The starting design was a nanobody modelled against the bacterial UPF0235 protein ENU89_01945.

Target sequence: MKLRVRVQPGARKDEILGFREGILWVKVSAPPIEGKANGRLIDLLSKRLSIPKSRIRIVRGETSRNKELEIEGLGEDEVFGALGSGDKVS

Starting nanobody: QVQLVESGGGLVQAGGSLRLSCAASGSTSSINAMGWYRQAPGKQRDFLAVIQRGGEAKYADSVKGRFTISRDNAKNTAYLQMNSLKVEDTAVYYCAAWAFIGGLRIYWGQGTQVTVSS

Predicted starting complex, target first:
Amino acid sequence: MKLRVRVQPGARKDEILGFREGILWVKVSAPPIEGKANGRLIDLLSKRLSIPKSRIRIVRGETSRNKELEIEGLGEDEVFGALGSGDKVS
Amino acid sequence: QVQLVESGGGLVQAGGSLRLSCAASGSTSSINAMGWYRQAPGKQRDFLAVIQRGGEAKYADSVKGRFTISRDNAKNTAYLQMNSLKVEDTAVYYCAAWAFIGGLRIYWGQGTQVTVSS
């Protein structure tokens, strides 16, 4: 499935803010150096979705805050259920 | 552990309405989202709707405008309001919960039968 993401680099901690108009808003604790922010984003989503990083690829917007990702092996319902405003640390 | 119990299923005439409930118990503070699926005889389980803790919801195209998902976080309960029911809506309806307990886990209820007669 394809997932649209808006990334804010340079945050104090990683945080999934949830969906807004079909776009997932995410803060990452990497400096605004593109390769580091992209890597941090993939790490965060891999852990949250409990899938390998190899199933998560940036297919559009690699150099942009507005990205499109391909997520293999999960449906839209599964991704929406796992990624949301309920990102409270347990 | 999360346990889910569906209720509210039954027999209803075409054009009628039913409200399903799904009560969650156990580690309910870990629940990120709750949803509804259905499975008709000889068919695969179909997604219907999912609602996040914050109230944002997503629907399958087949039920948009007829079904409404809601939740009461104080009661740890999700609801599916089904209006304008059709014979094709006949299925076993399952509740699901996405919980983060050392990782993502998906919990399922036992299902409740909904039968729509013409």

Every structure and outcome described here came from computation, and none was measured in an experiment. Residues are numbered sequentially along each chain, not by an antibody scheme.

The nanobody sat along the target helix running from Glu76 to Leu83. Its framework residues Tyr37 and Phe47 met target Asp77, CDR2 gathered around Phe80, and CDR1 lay against Gly81 and Ala82. In CDR3, Trp98 rested on target Glu78 and Gly81, while Phe100 and Leu104 reached across to the stretch from Arg48 to Ser50. This design served as the current lead when substitutions began.

Q52N shortened a CDR2 glutamine that hydrogen-bonded to the backbone of target Phe80 and lay against Phe80 and Gly84. The variant showed poorer predicted binding. No reliable pose emerged, so the idea that asparagine fell short of the backbone was only a guess.

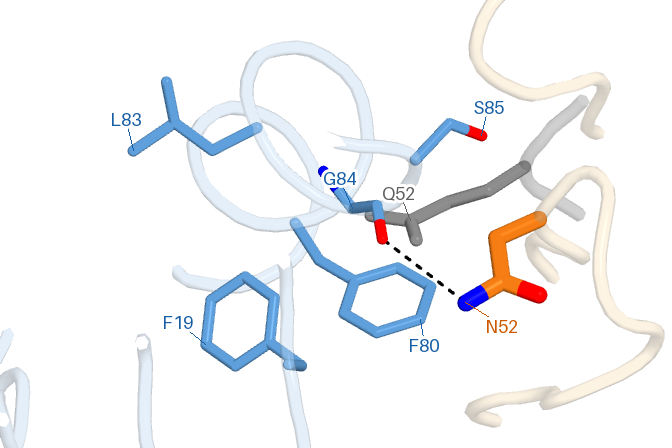
Q52N near target Phe19, Phe80 and Leu83 to Ser85, with the old side chain gray, the new one orange and target residues blue. In every panel, a dashed line is a polar contact in that particular model; the text follows the consensus of the predictions, so the two can differ.

K58N replaced a CDR2 lysine that leaned on target Glu76 and Phe80 and formed a salt bridge with Glu76. The modelled grip was looser than before. The pose was again uncertain, but a short, polar asparagine would plausibly supply neither lysine's charge nor its hydrocarbon surface.

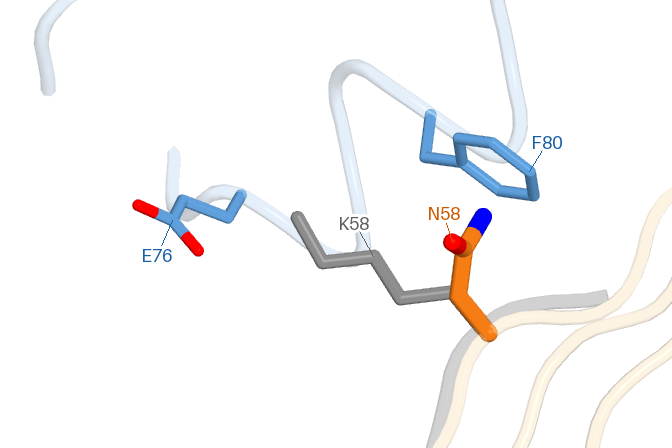
K58N laid onto the earlier pose, beside target Glu76 and Phe80.

A33G removed the CDR1 methyl group that pressed on target Gly81. With it swapped in, the nanobody ended up a stronger predicted binder and became the current lead. Gly33 formed a backbone-to-backbone hydrogen bond with Gly81, probably because the chains could approach more closely. Binder Gln52 also reached target Phe19 and binder Glu56 bonded to the Gly22 backbone, although binder Asn32 lost its bond to Gly81.

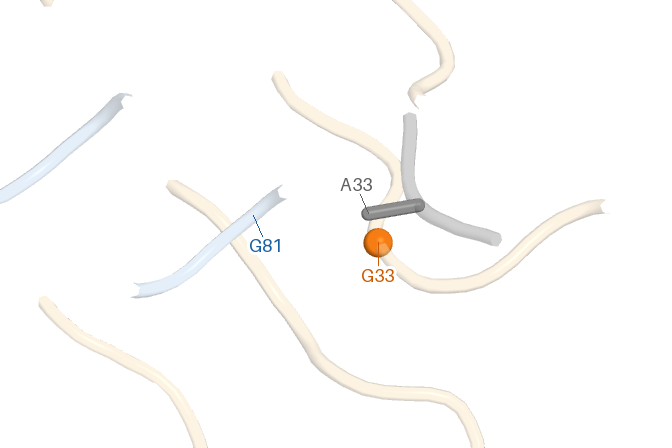
A33G opposite target Gly81.

L104K put a charge in place of the CDR3 leucine, which nestled against target Leu49 and Ala82 and bonded through its backbone to Ser50. In the model, this hurt binding badly. Lys104 found no lasting contact and the pose shifted. A charge was probably ill suited to this nonpolar patch, especially near target Arg48.

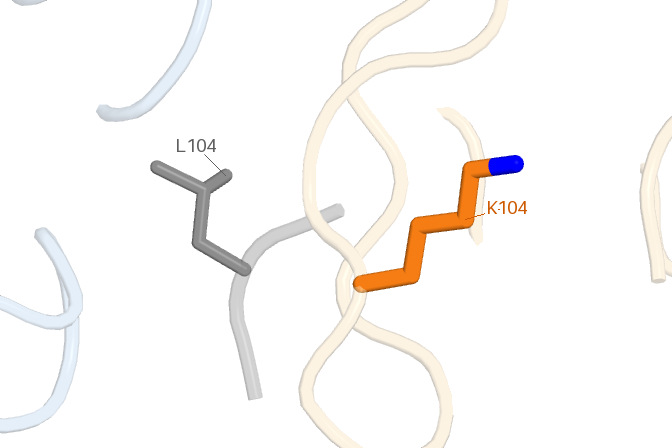
L104K with the old binder laid onto the new pose, and no target residue close enough to draw.

R53V changed a CDR2 arginine that only grazed target Ser85. The variant showed far poorer predicted binding. Val53 settled against Ser85, but binder Gln52 lost its bonds to the backbones of target Phe19 and Leu83. A branched side chain may have disturbed the loop and so moved its neighbour.

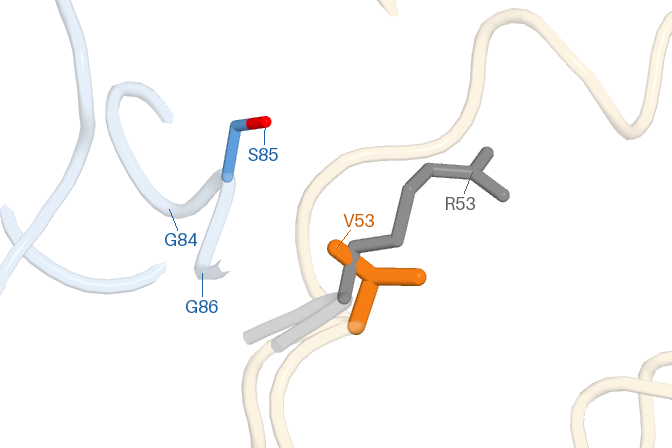
R53V beside target Gly84, Ser85 and Gly86.

Q52N came next on the Gly33 background, where the glutamine bonded to the backbones of target Phe19, Phe80 and Leu83. The predicted grip was looser than the current lead's. Asn52 lay against Phe80 and Gly84 without those bonds, and binder Glu56 let go of target Glu21 and Gly22. In this setting, glutamine's extra reach seemed to matter.

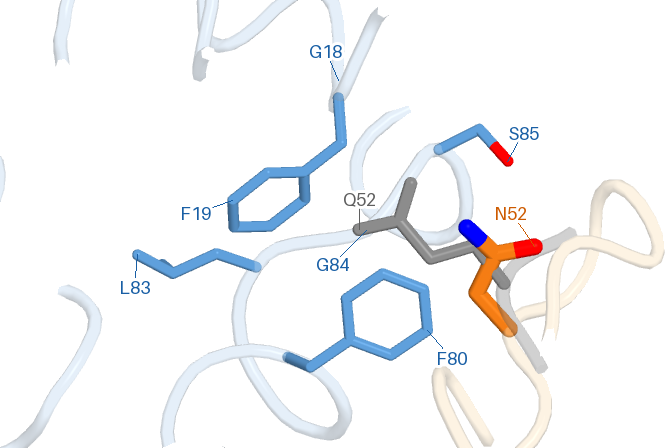
Q52N among target Phe19, Phe80, Leu83 and Gly84.

Q52N and R53V were then combined, replacing both the backbone-bonding glutamine and the arginine at the edge of Ser85. The nanobody ended up a weaker predicted binder. The bonds from binder positions 52 and 56 disappeared again, and Val53 merely brushed target Ser85 and Gly86. The penalty was smaller than for R53V alone, so the effects did not simply add.

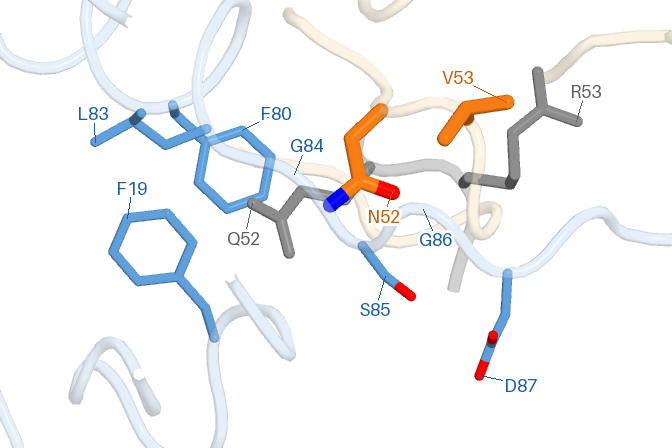
Q52N and R53V near target Phe19, Phe80 and Leu83 to Asp87.

N32R and A57V changed a CDR1 asparagine that bonded to the target's Ala82 backbone and touched Gly84, along with a CDR2 alanine that skimmed Phe80. The pair seemed not to matter for predicted binding, and neither was kept. Arg32 formed a salt bridge with target Asp87 but also approached the like charge of Arg48, perhaps cancelling the gain. Val57 remained peripheral.

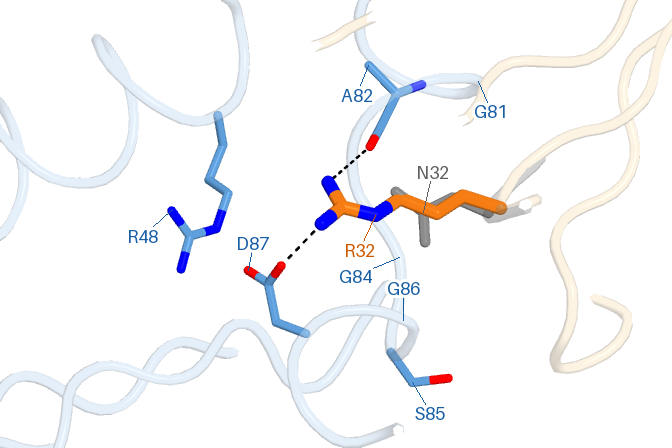
N32R near target Arg48, Ala82, Gly84 and Asp87.

K58L replaced the lysine, which in the current lead touched only target Phe80 and no longer formed a salt bridge. The variant showed better predicted binding and took over as the current lead. Leu58 covered both Glu76 and Phe80, though binder Glu56 lost its bond to Gly22. Together with K58N, this suggested that nonpolar bulk counted for more here than charge.

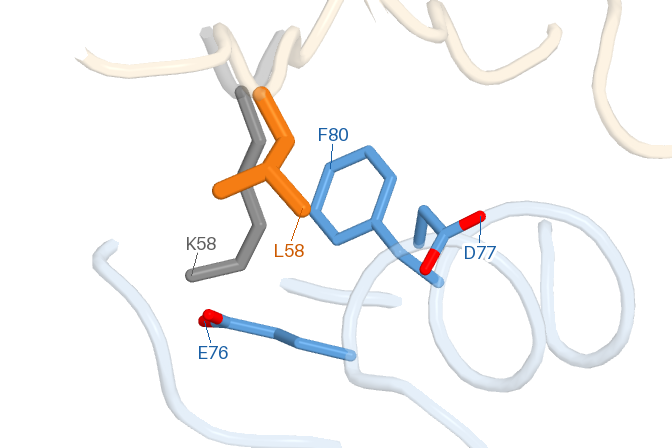
K58L beside target Glu76, Asp77 and Phe80.

L104F placed an aromatic ring where leucine contacted target Leu49, Ser50 and Ala82. The computed grip was much looser than before. Phe104 kept only the Ala82 contact, losing Leu49 and the backbone bond to Ser50. Being hydrophobic was apparently not enough, and the rigid ring probably fitted poorly.

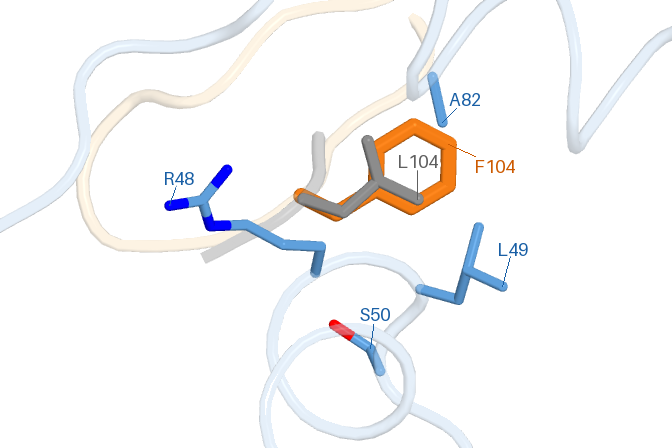
L104F near target Arg48, Leu49, Ser50 and Ala82.

G33P replaced the glycine whose backbone bonded to target Gly81. The nanobody ended up a far weaker predicted binder. It could not be placed with confidence. Proline lacks a backbone NH and adds a ring, either of which could have spoiled that close approach.

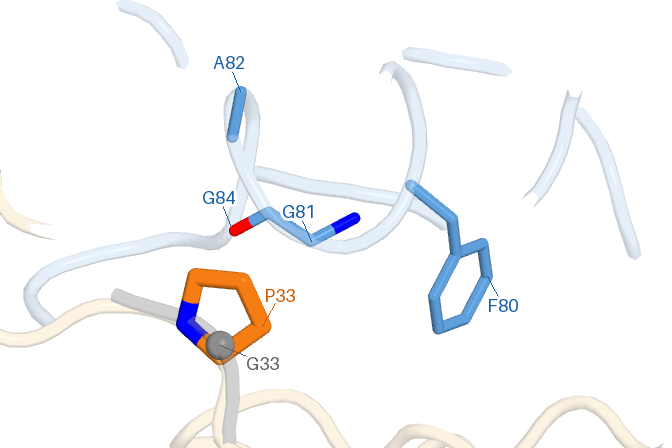
G33P laid onto the earlier pose, near target Phe80, Gly81, Ala82 and Gly84.

Q52N and L104M together changed the glutamine, then bonded to the backbones of target Phe19 and Phe80, and the leucine on Leu49, Ser50 and Ala82. The pair seemed to help predicted binding, and both entered the current lead. Asn52 lay against Phe80, Gly84 and Ser85 and bonded to the Gly84 backbone. Flexible Met104 gave up Leu49 but held Ala82 and the Ser50 bond, while binder Asn32 gained contacts from Leu83 to Ser85. Since Q52N had lost in earlier backgrounds, it may have needed Leu58 or Met104, but neither new substitution could be credited alone.

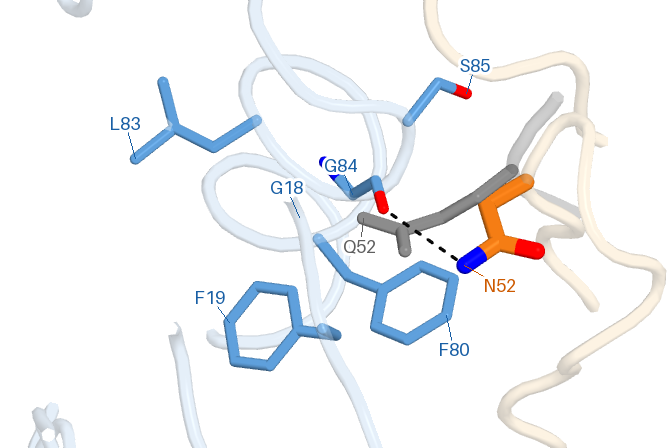
Q52N near target Phe19, Phe80, Gly84 and Ser85.

L58G stripped away the side chain resting on target Glu76. The variant showed far poorer predicted binding. Gly58 made no consistent contact, and binder Asn32 lost its new hold on Leu83 to Ser85. Bulk at position 58 thus appeared to steady the wider interface.

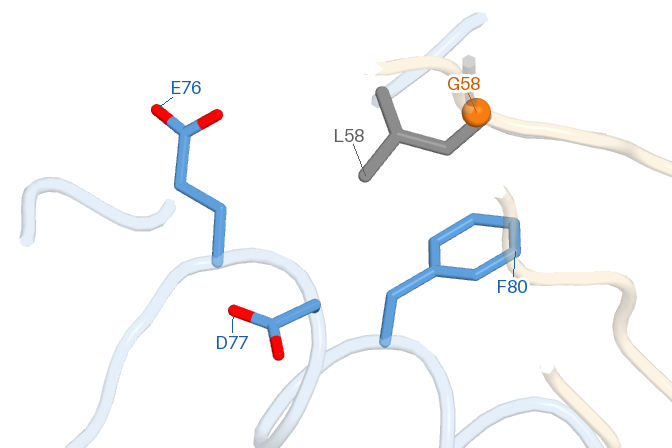
L58G beside target Glu76, Asp77 and Phe80.

G33S and F100V altered the glycine bonded to target Gly81 and the CDR3 ring lying on target Arg48. The modelled grip was much looser than before. Ser33 still bonded to Gly81, but Val100 fell out of contact and binder Asn32 lost contacts from Ala82 to Gly84. Crowding at position 33, the missing ring, or both could have been responsible.

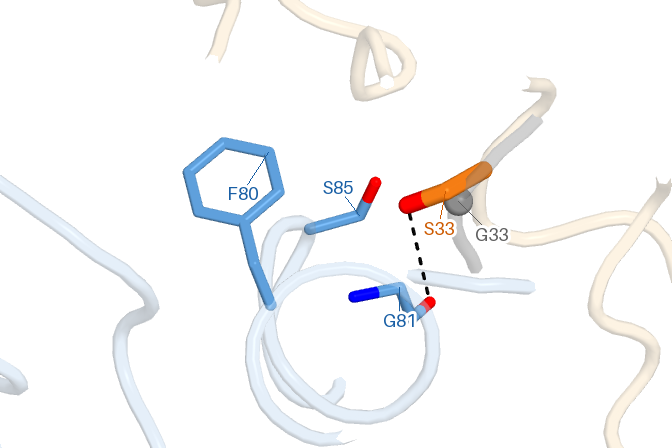
G33S near target Phe80, Gly81 and Ser85.

A57T and M104L changed the alanine at the fringe of target Phe80 and the methionine on Ser50 and Ala82. The nanobody ended up a weaker predicted binder. Thr57 stayed marginal and Leu104 regained target Leu49, yet binder Asn32 lost contacts with Ala82, Leu83 and Ser85. This hinted that methionine supported the CDR1 arrangement, although A57T could also have contributed.

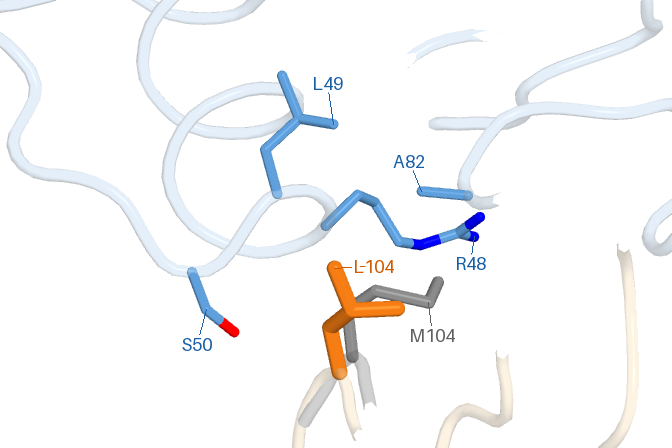
M104L near target Arg48, Leu49, Ser50 and Ala82.

I51Y and M104E enlarged a CDR2 isoleucine that hardly reached target Phe80 and put an acid in place of the methionine on Ser50 and Ala82. In the model, the pair hurt binding severely. No trustworthy pose remained. Glutamate may have been unwelcome on the nonpolar patch and near target Glu78, or tyrosine may have distorted CDR2.

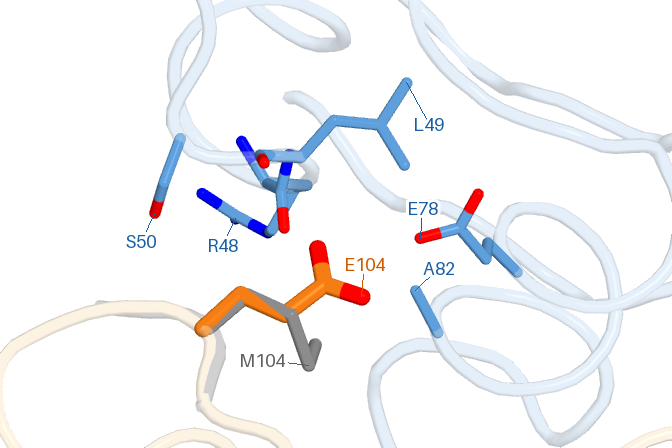
M104E laid onto the earlier pose, near target Arg48 to Ser50, Glu78 and Ala82.

The best design overall carried A33G, Q52N, K58L and L104M. Its predicted binding was far better than the starting design's, with moderate confidence in the modelled interface.

Final nanobody: QVQLVESGGGLVQAGGSLRLSCAASGSTSSINGMGWYRQAPGKQRDFLAVINRGGEALYADSVKGRFTISRDNAKNTAYLQMNSLKVEDTAVYYCAAWAFIGGMRIYWGQGTQVTVSS

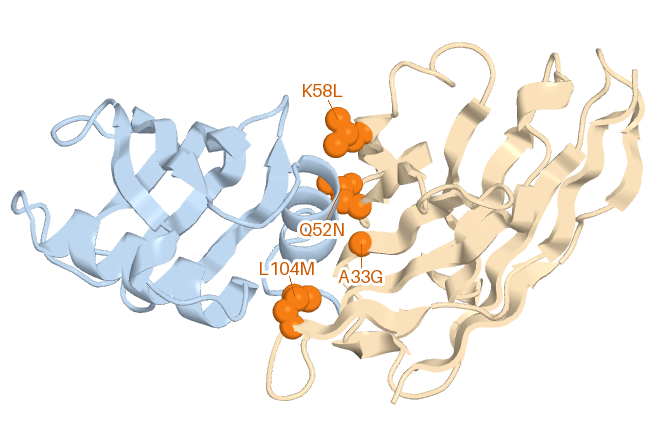
The final complex, with the target pale blue, the binder pale orange and side chains that differ from the start as orange spheres.

For this target, the predictions favored a close fit along the helix and hydrogen bonds to the backbone just beyond it. On the binder, that meant glycine at 33 against target Gly81, leucine at 58 over Glu76, and a flexible, nonpolar side chain at 104 that touched Ala82 and preserved the bond to Ser50. Binder Asn32, Asn52 and Arg53 held the stretch from target Gly84 to Val89, although asparagine at 52 was favored only alongside Leu58 and Met104.

The remaining support came from binder Val50 on target Phe80 and from aromatics never varied alone: Tyr37 and Phe47 on Asp77, Trp98 on the helix and Phe100 on Arg48. The predictions argued against proline at 33, valine at 53, asparagine or glycine at 58, and a charge or an aromatic ring at 104.